Substitutions in an antibody Fv directed at a Prochlorococcus Trp-rich protein

The starting design was an antibody Fv modelled against the TIGR02450 family Trp-rich protein of Prochlorococcus. CDR-H1 and CDR-H2 lay by the target's N-terminal loop, CDR-H3 ran alongside a strand, and CDR-L1 and CDR-L3 covered the adjoining surface.

Target sequence: MKWPPTLCWTAPKTINGNRHFQVKAYGGKNEDRWVDIFPTKNKKDIKRISWAKLKSEWTTGWLRLPKDKV

Starting design: VH: QVQLQQSGPRLVRPSQTLSLTCAISGDSISTDGIAWSWIRQSPSRGLEWLGRTYAFPDGENDYAVSVKSRITVNPDTSRNQFTLQLNSVTPEDTALYYCARPPGGGRAAWQFVFEYWGQGTLVTVSS VL: QSALTQPASVSGSPGQSITISCTGTSSNVGFPDYVNWYQQHPDKAPKVLLYEVDKRFSGVSSRFSGSKSGNTASLTISGLQAEDQADYHCSSVDPSELIVFGGGTKLTVL

A model of the two together, with the target as the first chain:
Amino acid sequence: MKWPPTLCWTAPKTINGNRHFQVKAYGGKNEDRWVDIFPTKNKKDIKRISWAKLKSEWTTGWLRLPKDKV
Amino acid sequence: QVQLQQSGPRLVRPSQTLSLTCAISGDSISTDGIAWSWIRQSPSRGLEWLGRTYAFPDGENDYAVSVKSRITVNPDTSRNQFTLQLNSVTPEDTALYYCARPPGGGRAAWQFVFEYWGQGTLVTVSS
Amino acid sequence: QSALTQPASVSGSPGQSITISCTGTSSNVGFPDYVNWYQQHPDKAPKVLLYEVDKRFSGVSSRFSGSKSGNTASLTISGLQAEDQADYHCSSVDPSELIVFGGGTKLTVL
């Protein structure tokens, strides 16, 4: 899996009404790598996720989903 | 202070390989999350980003579609430098070639910004 | 041709404001918000002015400002000065995160 992370991600399940997320920042080294992401609908709602969890559980890109679920 | 110093031949014959080197001072090529790029500039095409490389284990190179079949960009960690190889050149590859690096730090917006540039190398491709 | 379209040249008089456009597609200028602007004087490498559409890079004068509407980004230079005479380039990223540039704009200060 490529580092630094790609820009766009789709969550494995809906989080506060959002499935499509963008990367704001990233850092750390090796197993301590982290990524700050926010939903496309609310760029102020920034959450930190470990790189390990993002790359293993999320899907790169914005999957085509019903509009009310993105 | 990060500085990029370019070297390489300025005249290349058609069908040969164009090779350039970018030596890095004031920074390590192995800095995590930093991509090292080559960009060229010509009067007819303006600025063109050619590709980027990383010098850490899980980095992957990216190349512009227009040159992907002919280009290789390689890091050399022992010499703190990276190289451009462009195979099978034609006169349309005549350009001013730059190496470049983004700002340090982990902001996503900065991945696609070029803060540091080499001095430029004008390469002429002709017979 | 360049992936992004800029006018070939623009001109203005000292003290005036000018705007340089950069037009792409919904997938590289319309989204994401990663349009950057560079200034390039003769025989020199480009120097970044703006990133992320409207954010000034360190040390850049507040006379330089940026905006985006639809698939067109704009660089505005207010209070035009002789040293602003240079080439200006926009860049952005395509859906594969590959970097694309505009064709460049030559600014003449009359």

Numbering is sequential along each chain; binder residues are marked VH or VL, and unmarked residues are the target's. CDR-H3 made backbone hydrogen bonds to K24 and Y26, while acidic VH residues formed salt bridges with K2 and R33. All structures and binding effects here were computed and would need experimental confirmation.

The first variant, VH A108S, altered a CDR-H3 alanine that rested against V23 and shared a backbone hydrogen bond with K24. Predicted binding was reduced. The variant could not be placed reliably on the target, so its contacts were unknown, but a hydroxyl may fit poorly where a methyl met a nonpolar side chain.

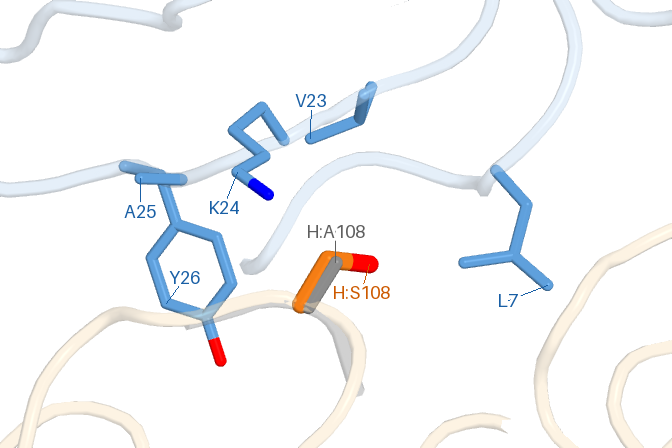
VH A108S near target L7 and V23 to Y26, with the old side chain gray, the new one orange and target residues blue. In every panel, a dashed line is a polar contact in that particular model; only those that persist from model to model count as bonds in the text.

In CDR-H2, VH F56M replaced a phenylalanine lying against W3. The substitution was predicted to be tolerated, with no clear gain, and was not kept. Methionine still touched W3, although the VH D32 hydrogen bond to W3 and the VH Q111 contact with Y26 were lost. An aromatic ring seemed unnecessary here.

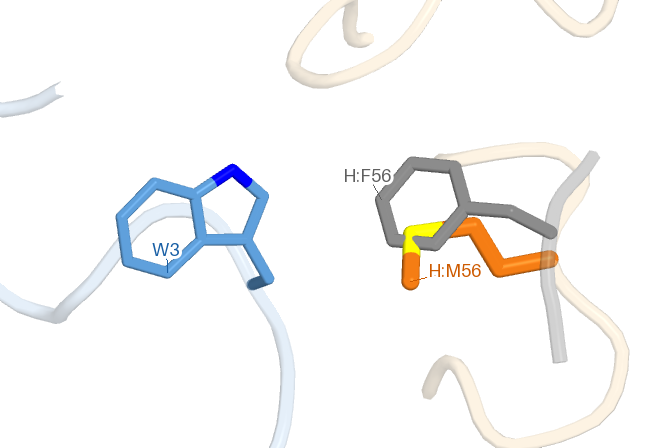
VH F56M beside target W3, with the earlier binder superimposed on the new pose.

VH Y54L exchanged the CDR-H2 tyrosine that leaned on P4. Computed binding went down. No dependable pose emerged, but aromatic rings often stack well on proline, and leucine may have lacked the flat face needed.

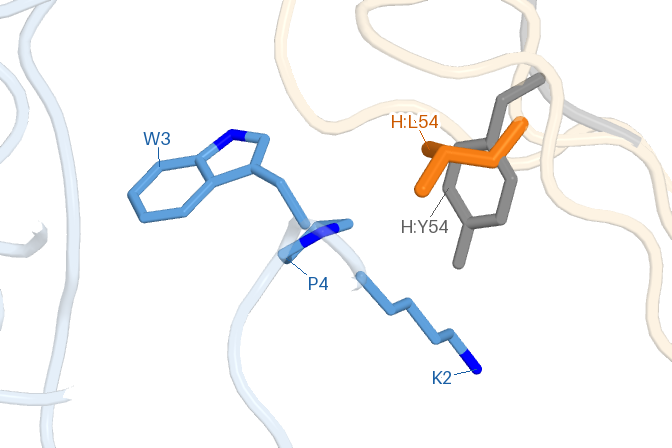
VH Y54L superimposed on the earlier pose, with target K2, W3 and P4.

VH Q111F put phenylalanine in place of a CDR-H3 glutamine that contacted Y26. This was predicted to be damaging. The variant's placement was uncertain; possibly the site disfavored a rigid side chain unable to form hydrogen bonds.

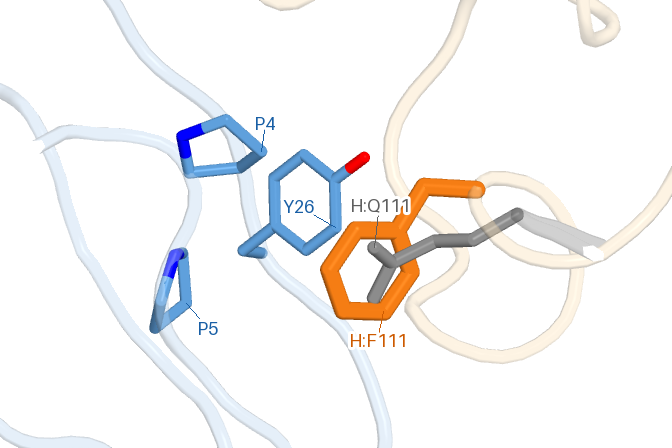
VH Q111F with target P4, P5 and Y26.

VH D58Q neutralized a CDR-H2 aspartate that had a salt bridge with R33 and a backbone hydrogen bond with W3. Predicted binding was essentially unchanged, and the starting design remained the current lead. Glutamine made no persistent target contact, and VH D32 lost its bond to W3. The contacts did not explain why these losses cost so little.

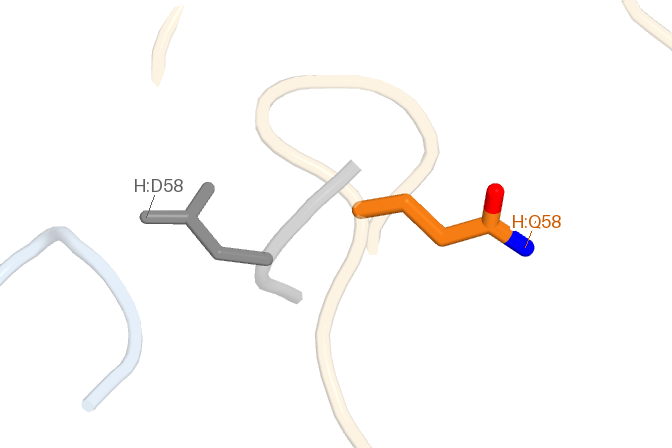
VH D58Q, with the earlier binder superimposed on the new pose and no target residue near enough to draw.

In CDR-L1, VL P32V replaced a proline that only grazed L7. Computed binding went up, and this variant became the current lead. Valine lightly brushed Q22 and W62, while neighboring VL F31 lost its packing against Q22. Such faint contacts hardly accounted for the gain, which may have come from releasing proline's constraint on the loop.

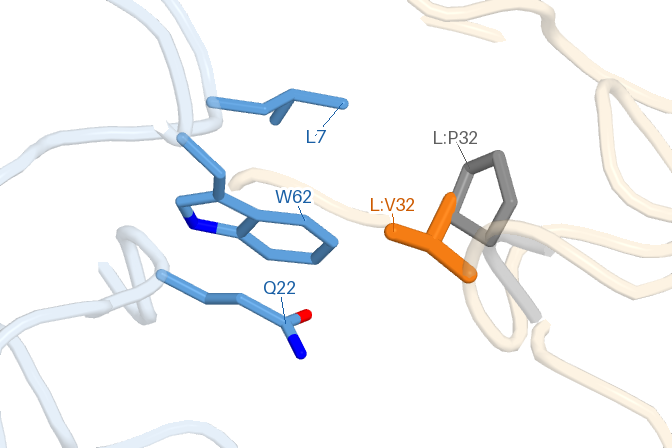
VL P32V with target L7, Q22 and W62.

On that background, VH E60S shortened a CDR-H2 glutamate that lay against K2. Predicted binding was improved, and the substitution was carried forward with VL P32V. Serine scarcely reached K2, and W3 lost its hydrogen bond with VH D32, its packing with VH F56 and its backbone bond with VH D58. These losses left the improvement unexplained, though a smaller, neutral residue may have suited this acidic loop.

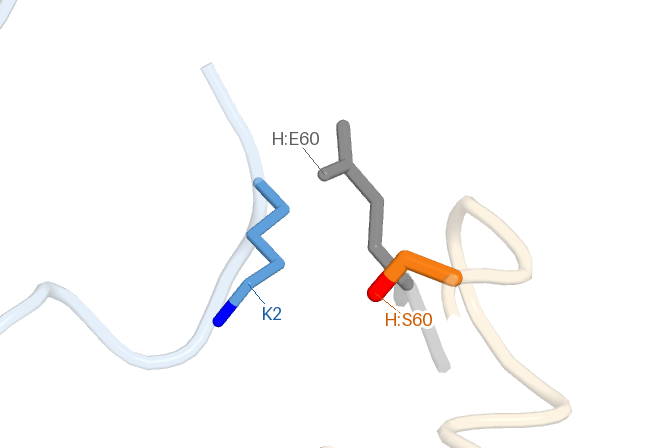
VH E60S beside target K2.

VL F31I changed the CDR-L1 phenylalanine nestled against C8 and W62. Computed binding went down sharply. Isoleucine retained the W62 contact but not the one with C8, suggesting that the ring's reach was needed to span both.

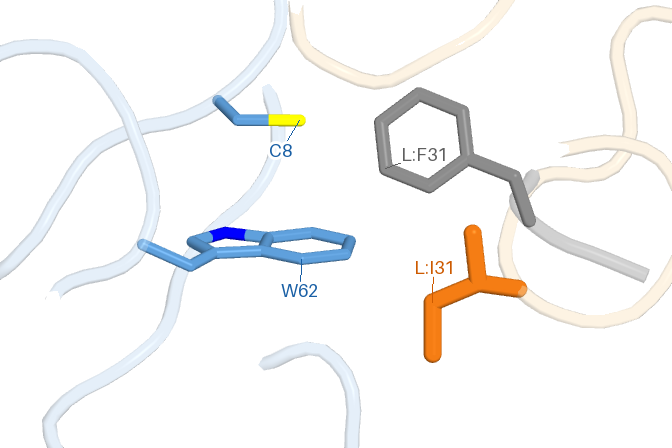
VL F31I with target C8 and W62.

VH A108E introduced glutamate where alanine, in the current lead, touched V23 and K24 and bonded to the K24 backbone. The substitution was predicted to be severely damaging. As with serine, no reliable pose was found. Although the nearby lysine offered an opposite charge, both results suggested a tight site unsuited to larger, more polar residues.

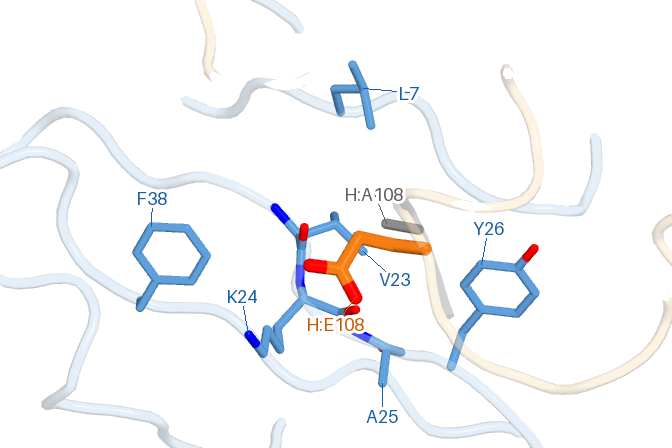
VH A108E superimposed on the earlier pose, with target L7, V23 to Y26 and F38.

VH G106K added a side chain to the CDR-H3 glycine whose backbone paired with that of Y26. Predicted binding was greatly reduced. The hydrogen bond survived and VH S60 gained packing against K2, but VH R107 now sat close to the similarly charged K24. Repulsion, or the loss of glycine's backbone freedom, may have been responsible.

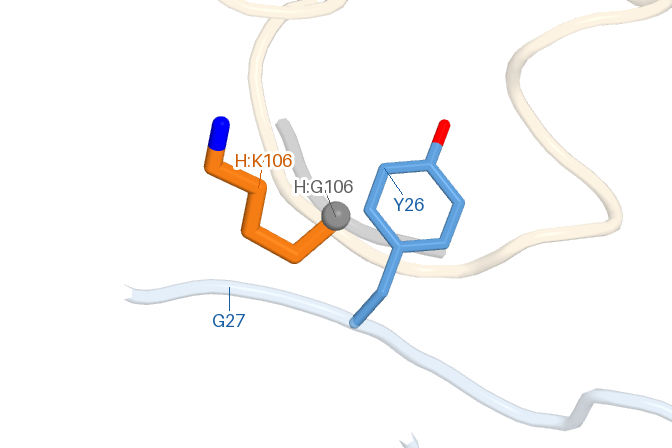
VH G106K with target Y26 and G27.

VL V32W enlarged the valine that, in the current lead, skimmed L7, Q22 and W62. Computed binding stayed about level, so valine was retained. Tryptophan packed against those residues and C8, but VL F31 lost its own C8 contact, and VL Y34 exchanged a hydrogen bond to the V23 backbone for one to Q22. The added packing may simply have offset what it displaced.

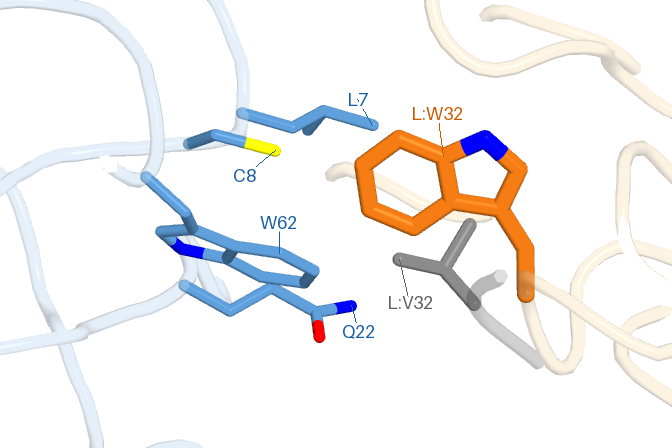
VL V32W with target L7, C8, Q22 and W62.

VH Q111R replaced the CDR-H3 glutamine, which by now rested on P4. The substitution was predicted to be advantageous and joined the current lead. Arginine lay against Y26 and hydrogen-bonded to both that residue and the P5 backbone. Its length and multiple donor groups probably let it bridge the target's loop and strand.

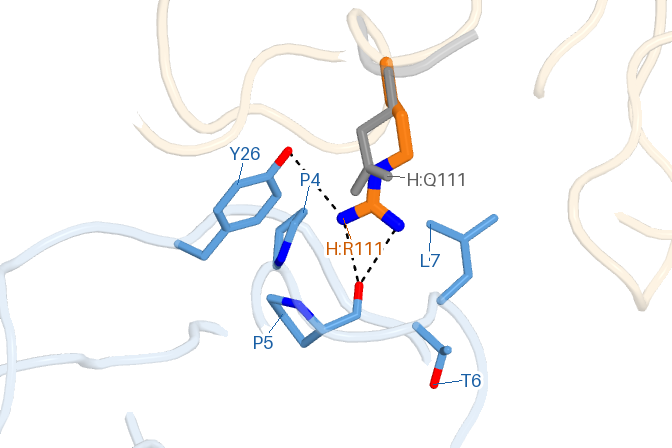
VH Q111R with target P4 to L7 and Y26.

VH R111V then exchanged this arginine, with its bonds to P5 and Y26, for a short branched residue. Computed binding went down steeply. Valine still touched Y26 but could form neither hydrogen bond, so nonpolar contact alone appeared insufficient.

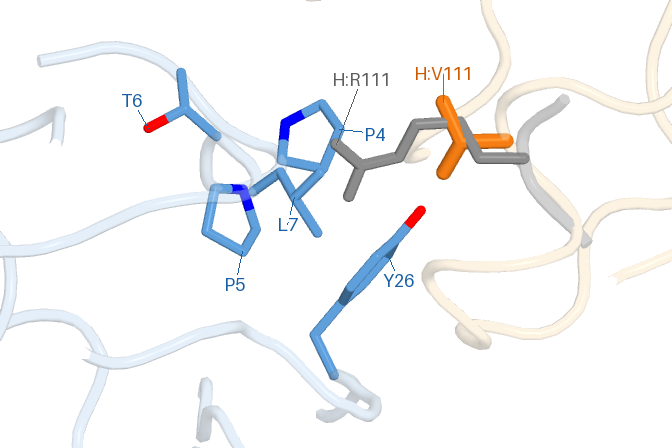
VH R111V with target P4 to L7 and Y26.

VH R111Y placed tyrosine where the same arginine linked P5 and Y26. Predicted binding was strongly reduced. Tyrosine packed against P4 and Y26 and bonded to the P5 backbone, and the VH G105 backbone gained a bond to Y26. That these did not compensate suggested that arginine's charge, flexibility or direct bond to Y26 mattered.

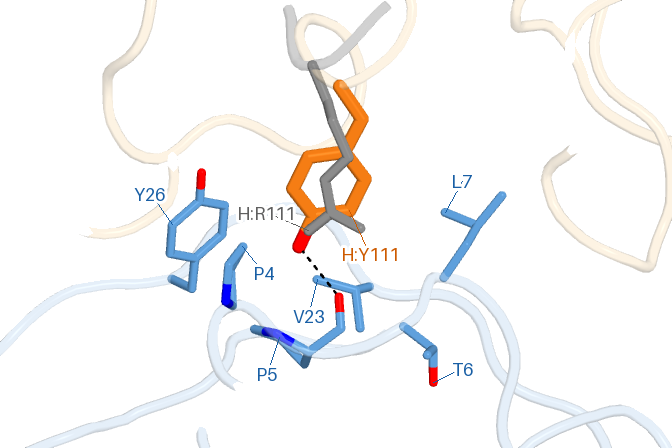
VH R111Y with target P4 to L7, V23 and Y26.

VH R107K altered a CDR-H3 arginine in glancing contact with K24, A25 and Y26. Predicted binding was about the same, and the substitution was not adopted. Lysine made the same marginal contacts, consistent with a peripheral position that accepted either basic residue.

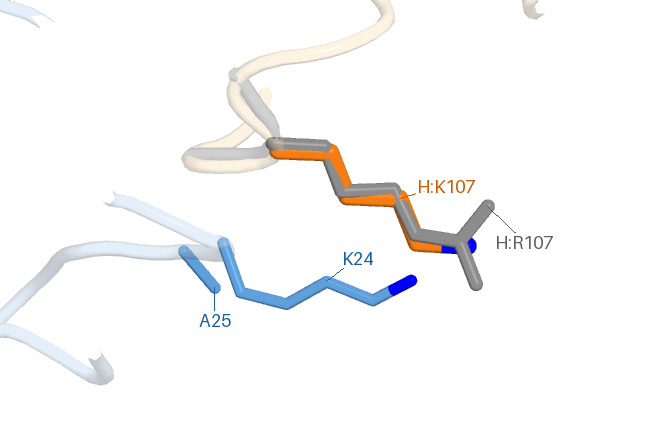
VH R107K with target K24 and A25.

The best design overall combined VH E60S/Q111R with VL P32V. Its predicted binding was greatly improved over the start, and its interface was modelled with confidence.

Final design: VH: QVQLQQSGPRLVRPSQTLSLTCAISGDSISTDGIAWSWIRQSPSRGLEWLGRTYAFPDGSNDYAVSVKSRITVNPDTSRNQFTLQLNSVTPEDTALYYCARPPGGGRAAWRFVFEYWGQGTLVTVSS VL: QSALTQPASVSGSPGQSITISCTGTSSNVGFVDYVNWYQQHPDKAPKVLLYEVDKRFSGVSSRFSGSKSGNTASLTISGLQAEDQADYHCSSVDPSELIVFGGGTKLTVL

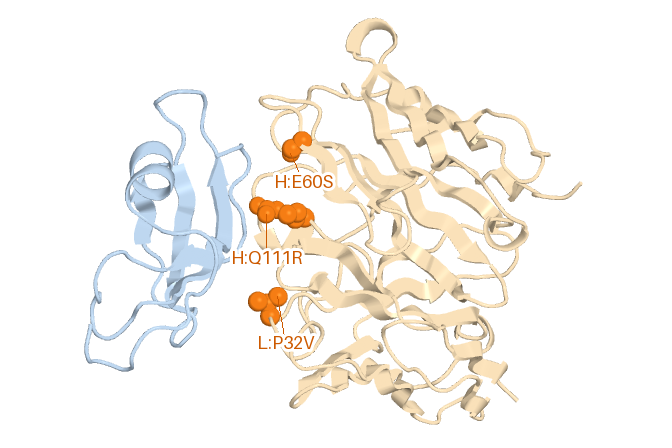
The final complex, with the target pale blue, the binder pale orange and the side chains of VH S60, VH R111 and VL V32 as orange spheres.

Taken together, the predictions favored a CDR-H3 paired closely with the target strand, with glycine at VH 106 against Y26, alanine at VH 108 against V23 and K24, and arginine at VH 111 linking P5 to Y26. They also favored aromatic rings at VH 54, on P4, and VL 31, across C8 and W62, along with serine over glutamate at VH 60 and valine or tryptophan over proline at VL 32. VH D32 engaged W3 and R33, and VH F112, VL Y34 and VL E97 surrounded L7, although these positions were not varied. VH 56, 58 and 107 each tolerated the one alternative tried. The predictions argued against larger polar or charged residues at VH 106 and 108, aliphatic replacements for the rings at VH 54 and VL 31, and valine or aromatic residues at VH 111.